A nanobody against a Bacteroidota thioredoxin family protein

An isoleucine on a helix, with a glutamate and a lysine close by, gave this site an oily spot amid charged neighbors. The target was a thioredoxin family protein from Bacteroidota, possibly a single domain of it, and the binder was a 126-residue nanobody. All structures and binding effects described here were computed, and none was measured.

Target sequence: MNWLELNSESELSEIEKISFAHPVVVFKHSTRCPVSVFAKKTFEREWKMPQDEFPVYLLDLLSFRSVSNAVAEKFNVIHQSPQLIVLQNGKVIYAESHEAISANDAAKAASATVS

Starting nanobody: QVQLQESGGGLVQAGGSLTLSCAVSGLTSSIYSMGWFRQAPGKEREFVAAINWKDGRTYYTDSVKGRFTISRDNAKNTVFLQMNSLKPEDTAVYYCAAGNERYLYKLVLAKEYKYWGQGTQVTVSS

The predicted pose of the binder on its target:
């Protein structure tokens, strides 16, 4: 799994731009929370999309709280930890948290684009 | 030195078609990507389409999918943008760009392109 690090608000602007051409995944996690660690490992095992075509960002909530707040504000999504968000055209098209996070469901949401 | 020259812009009625060309000179083996960007007055330059120069995979902004096609002629070192079903919202200066980025999703970002053409105006009347 080749995670892109989401460490700054400037990267958030780039994520929005990418979302107008391709869906983008943002995974919020806490390295000190067993639920987050398990959810991340489960996602890594089940995610099958090509790395060079499908951007998947990892946001460390402990180190980058302000970036996490900016994600919630910019995309109008209630913060959860862990949380998986799929963005398309600047909007959330999938959001799940904790045990409800599903790599398959996220991939389905990303693939269900209007041509 | 890599140089890019756009051509094919002009005035067209809504629903019409145009083909933009980008002639590339000085092409080196380090170039992996070619793209088209556009900029309307008062707006940021935005991504339109990209092609991986090595394998031919293409990438489009959602608003042009199904209407625009990027392609290349390897023998002539030329990149094309076929624009069909044009709308007034497509009015902009169109720029050809080249870079060494290999990842398709990064080709959306203007900062990933080192070489730029001077631009060609496309105006779509209602």

Residues are numbered sequentially along each chain, without an antibody numbering scheme. The target's isoleucine was Ile18, in a helical stretch with Glu14, Lys17, Phe20 and Ala21. The site also included His22 and an acidic loop running from Gln51 to Pro55. The nanobody met this surface with its CDR2 and CDR3 loops and part of its framework. Each round tested one edit against the baseline, the best design up to that point.

Round 1. The edit put serine in place of Val108, a CDR3 residue that rested against the target's Lys17 and Ile18. Predicted binding was much weaker, and the baseline stayed. No reliable bound arrangement emerged, so new contacts could not be read. Serine is small and polar, and probably could not reproduce valine's nonpolar fit against the helix.

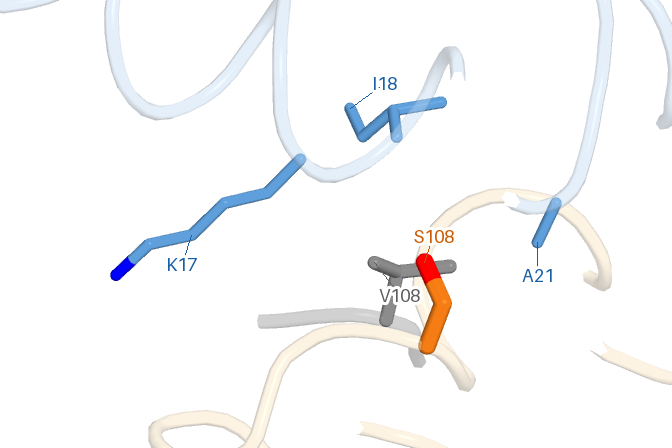
Serine (orange) in place of Val108 (gray), with the target's Lys17, Ile18 and Ala21 in blue. Each close-up shows one of several predicted models, with close polar atoms joined by dashes; the description keeps to bonds found in a majority of the models.

Round 2. Tryptophan went in place of Tyr103, which lay in CDR3 against the target's Asp52. The edit was computed to be favorable and joined the baseline. Trp103 kept that contact and also reached the target's Asn2 and Gln51, suggesting that the larger ring covered more of the loop's edge.

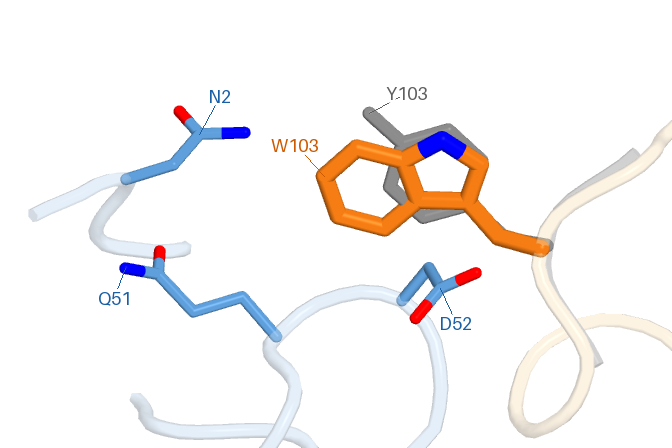
Tryptophan in place of Tyr103, with the target's Asn2, Gln51 and Asp52.

Round 3. In CDR2, Tyr59 touched the target's Ala21 and His22, and the edit put tryptophan in its place. Predicted binding was about the same, so tyrosine stayed. Trp59 still touched His22 but exchanged Ala21 for Glu53, apparently an even trade.

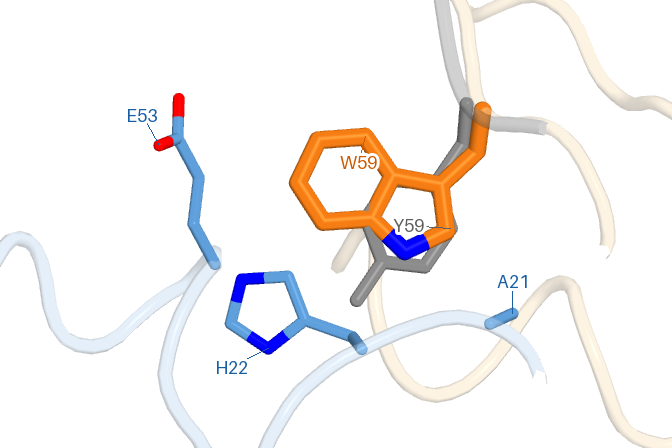
Tryptophan in place of Tyr59, with the target's Ala21, His22 and Glu53.

Round 4. Arginine was tried in place of Leu104, a CDR3 residue that leaned on the target's Glu53 and made a backbone-to-backbone hydrogen bond with Asp52. The edit was computed to be roughly neutral and was not kept. Arg104 only grazed those acidic residues, and the binder's Arg57 lost its salt bridge to Asp52. The added positive charge found no firm partner, though the contacts did not explain why the losses cost so little.

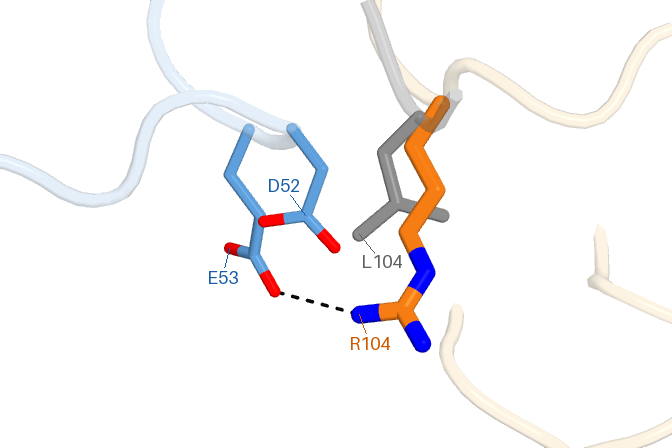
Arginine in place of Leu104, with the target's Asp52 and Glu53.

Round 5. Tyr105 of CDR3 lay against the target's Leu4, Ile18, Asp52, Glu53 and Pro55, spanning the helix and the acidic loop. With isoleucine in its place, the nanobody was a far poorer predicted binder, and the edit was dropped. The model could not place it with confidence. A short, branched side chain probably could not cover the same breadth as a ring.

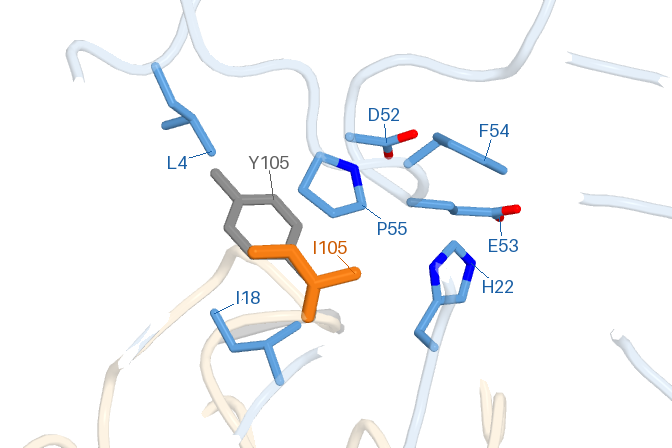
Isoleucine in place of Tyr105, with target residues including Leu4, Ile18, Asp52 and Pro55.

Round 6. Next came alanine in place of Tyr105, the ring lying between the target's Ile18 and its acidic loop. This was computed to be strongly unfavorable, and tyrosine remained. The complex had no dependable geometry, plausibly because a lone methyl group left most of the ring's space empty.

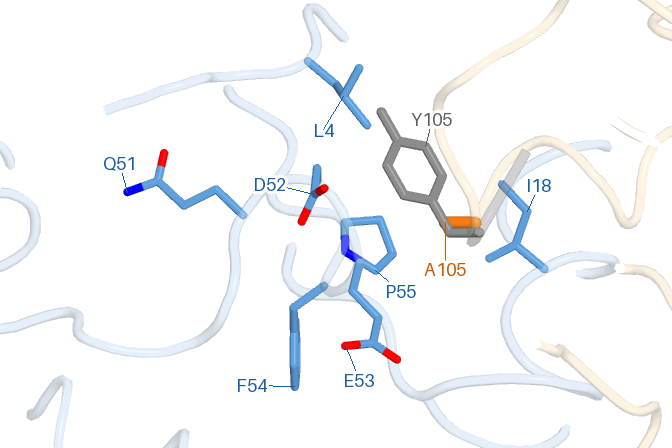
Alanine in place of Tyr105, with target residues including Leu4, Ile18, Glu53 and Pro55.

Round 7. Asparagine was put in place of Leu109, which in this baseline reached from CDR3 to the target's Glu14, Lys17 and Ile18. Predicted binding became far weaker, so the baseline held. The nanobody's position was left uncertain. Asparagine is near leucine in size, but its polar amide was probably a poor partner for Ile18.

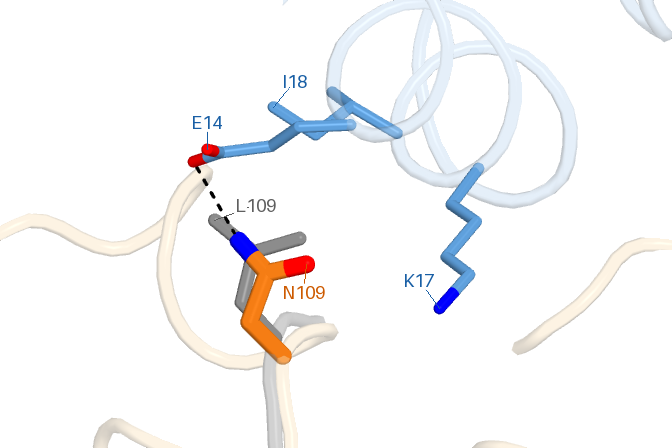
Asparagine in place of Leu109, with the target's Glu14, Lys17 and Ile18.

Round 8. This round placed proline at Val108, beside the target's Lys17 and Ile18. The result was a much poorer predicted binder and was set aside. No trustworthy complex was obtained. Proline is compact and nonpolar, but it restricts the backbone and removes an amide hydrogen, which may have distorted CDR3.

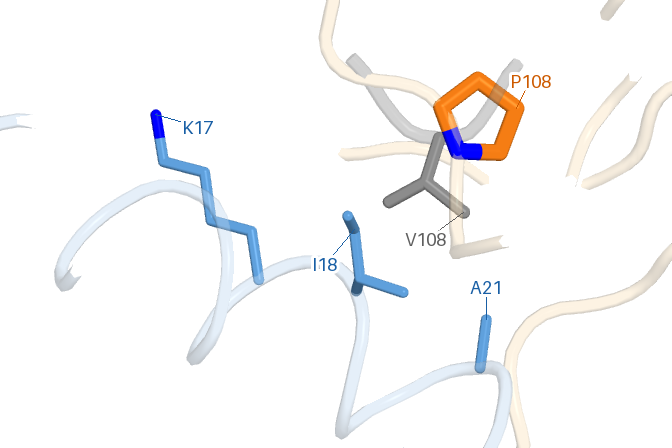
Proline in place of Val108, overlaid on the baseline pose with the target's Lys17, Ile18 and Ala21.

Round 9. Arg57 of CDR2 formed salt bridges with the target's Asp52 and Glu53. Glutamate in its place was computed to be highly unfavorable, and arginine was retained. The model settled on no convincing arrangement. Reversing the charge would have removed the bridges and set an acid against an acidic loop, the likely cause.

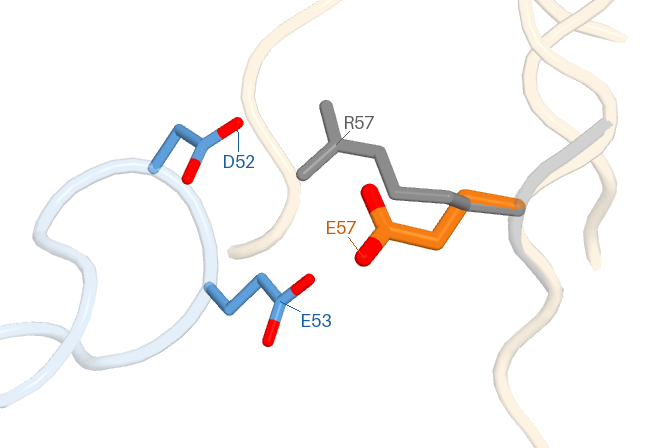
Glutamate in place of Arg57, overlaid on the baseline pose with the target's Asp52 and Glu53.

Round 10. Methionine was tried in place of Tyr105, whose contacts ran from the target's Leu4 and Ile18 to Asp52, Glu53 and Pro55. Predicted binding was again much weaker, and the edit was discarded. Its contacts could not be assigned reliably. Methionine is long and nonpolar but flexible, so the position seemed to need a broad, rigid face.

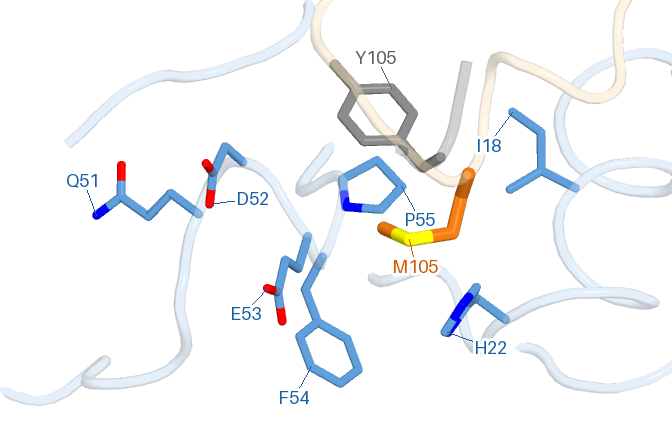
Methionine in place of Tyr105, with target residues including Ile18, Asp52, Glu53 and Pro55.

Round 11. The edit put leucine in place of Val108, at its contact with the target's Lys17 and Ile18. This variant was a far poorer predicted binder, leaving the baseline as it was. It could not be docked with any certainty. Leucine preserved the nonpolar character, so its extra length or different branching was the likelier problem.

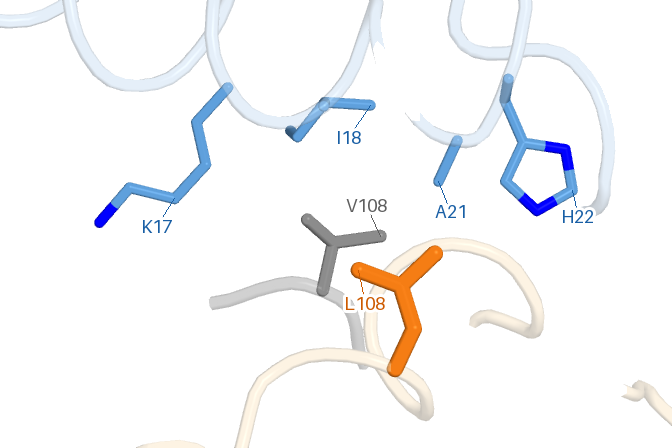
Leucine in place of Val108, with the target's Lys17, Ile18, Ala21 and His22.

Round 12. Tryptophan went in place of Tyr105, against the target's Leu4, Ile18, Asp52, Glu53 and Pro55. Predicted binding was stronger, and the edit joined Trp103 in the baseline. Trp105 lay against all of those residues except Asp52 and added a hydrogen bond to the backbone of Gln51, while the binder's Leu104 lost touch with Glu53. The indole probably supplied the flat face that isoleucine, alanine and methionine lacked, along with a well-placed hydrogen-bond donor.

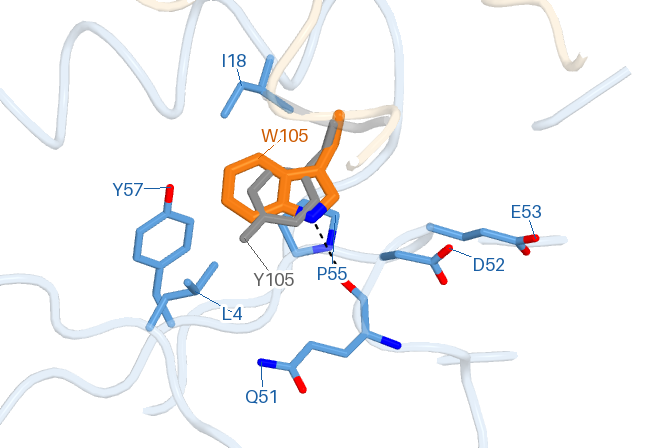
Tryptophan in place of Tyr105, with target residues including Leu4, Ile18, Gln51 and Pro55.

Round 13. Leu109 now touched the target's Glu14 and Ile18, and isoleucine was put in its place. The edit was computed to be very unfavorable and was not adopted. No well-defined complex resulted. These side chains are isomers, so the difference presumably lay in shape, with isoleucine branching closer to the backbone.

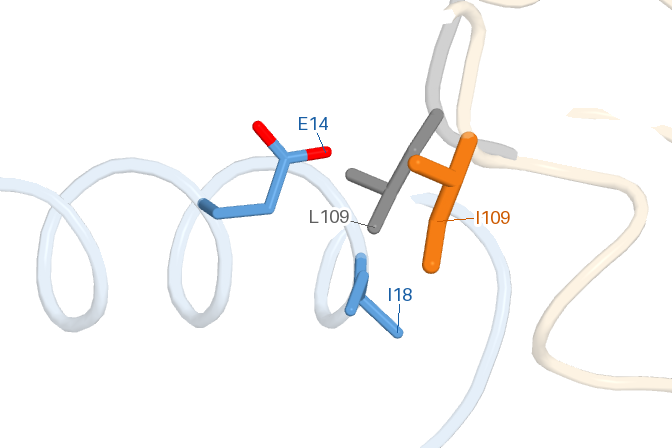
Isoleucine in place of Leu109, with the target's Glu14 and Ile18.

Round 14. Tyrosine was tested in place of Val108, next to the target's Lys17 and Ile18. Predicted binding was far weaker, and valine stayed. The binding geometry was unresolved, and the ring was probably too bulky. Together with serine, proline and leucine, this pointed to a close fit for valine in particular.

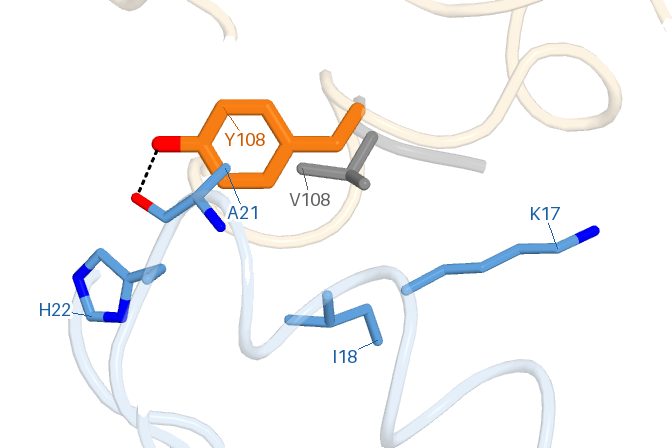
Tyrosine in place of Val108, with the target's Lys17, Ile18, Ala21 and His22.

Round 15. With tyrosine in place of Leu109, the edit changed the side chain facing the target's Glu14 and Ile18. The variant was a much poorer predicted binder and was not carried forward. The model offered no credible placement. Like asparagine and isoleucine, the ring may have failed to match leucine's particular nonpolar shape.

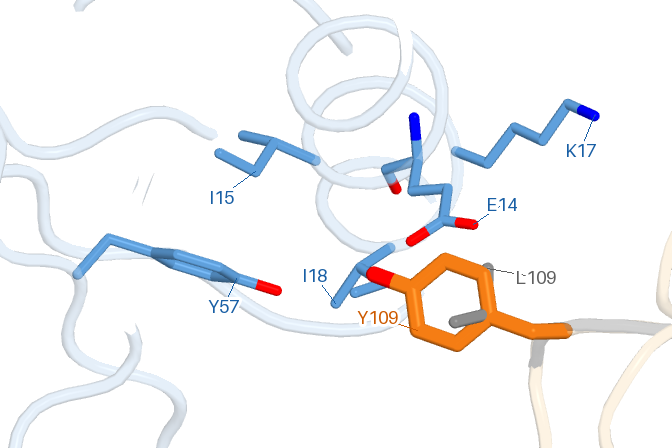
Tyrosine in place of Leu109, overlaid on the baseline pose with target residues including Glu14, Lys17 and Ile18.

Round 16. Serine was put in place of Tyr59, the CDR2 ring touching the target's Ala21 and His22. The nanobody became a far better predicted binder, and the edit entered the baseline. Ser59 both touched His22 and hydrogen-bonded to it. The binder's Leu104 and Trp105 now reached His22 too, and Leu104 regained Glu53, although Thr61 in the framework lost its hydrogen bond to the backbone of the target's Phe20. Removing the ring may have let His22 settle against CDR3, which tryptophan in round 3 would not have allowed.

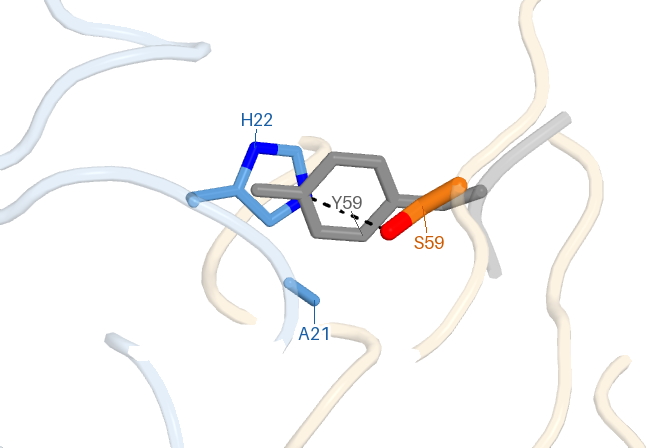
Serine in place of Tyr59, with the target's Ala21 and His22.

Round 17. Lys111 of CDR3 formed a salt bridge with the target's Glu14, and the edit put tyrosine in its place. Predicted binding was essentially unchanged, so lysine was kept. Tyr111 lay against Glu14 and hydrogen-bonded to it, which apparently made up for the lost charge pairing.

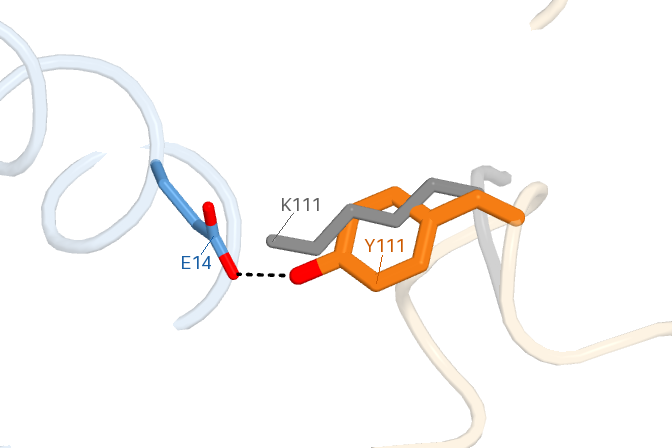
Tyrosine in place of Lys111, with the target's Glu14.

The best design was the one from round 16, carrying Ser59, Trp103 and Trp105. Its predicted binding was much stronger than that of the starting nanobody, and its interface was modelled with confidence.

Final nanobody: QVQLQESGGGLVQAGGSLTLSCAVSGLTSSIYSMGWFRQAPGKEREFVAAINWKDGRTSYTDSVKGRFTISRDNAKNTVFLQMNSLKPEDTAVYYCAAGNERWLWKLVLAKEYKYWGQGTQVTVSS

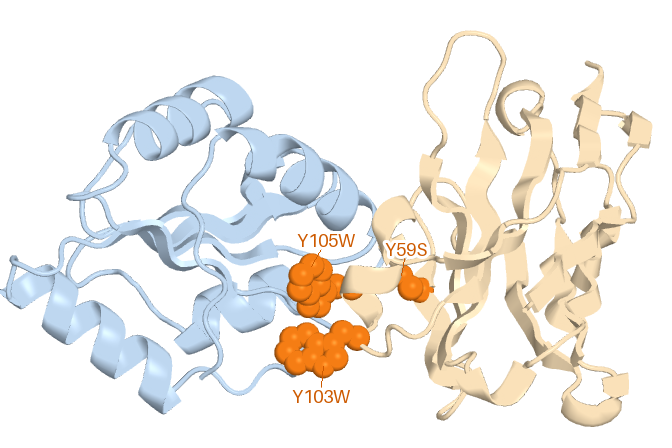
The final complex, with the target in pale blue, the binder in pale orange and the side chains that differ from the start as orange spheres.

Against this target, the predictions favored a closely fitted nonpolar core around its Ile18, supplied by the binder's Trp105, Val108 and Leu109. Position 105 needed an aromatic ring, preferably tryptophan, while positions 108 and 109 tolerated none of the replacements tried. At the target's acidic loop, they favored tryptophan at binder position 103 and the positive charge of Arg57. Beside the target's His22, a small hydrogen-bonding serine at position 59 was preferred to either large ring. Position 104 accepted leucine or arginine, and position 111 accepted lysine or tyrosine. In the framework, Glu44, Phe47 and Asp62 met the target's Lys17, Ala21, and Phe20 and Asn89, respectively, but were never varied. The changes that the predictions most disfavored were an acid facing Asp52 and Glu53, loss of the ring at 105, and even conservative swaps at 108 and 109.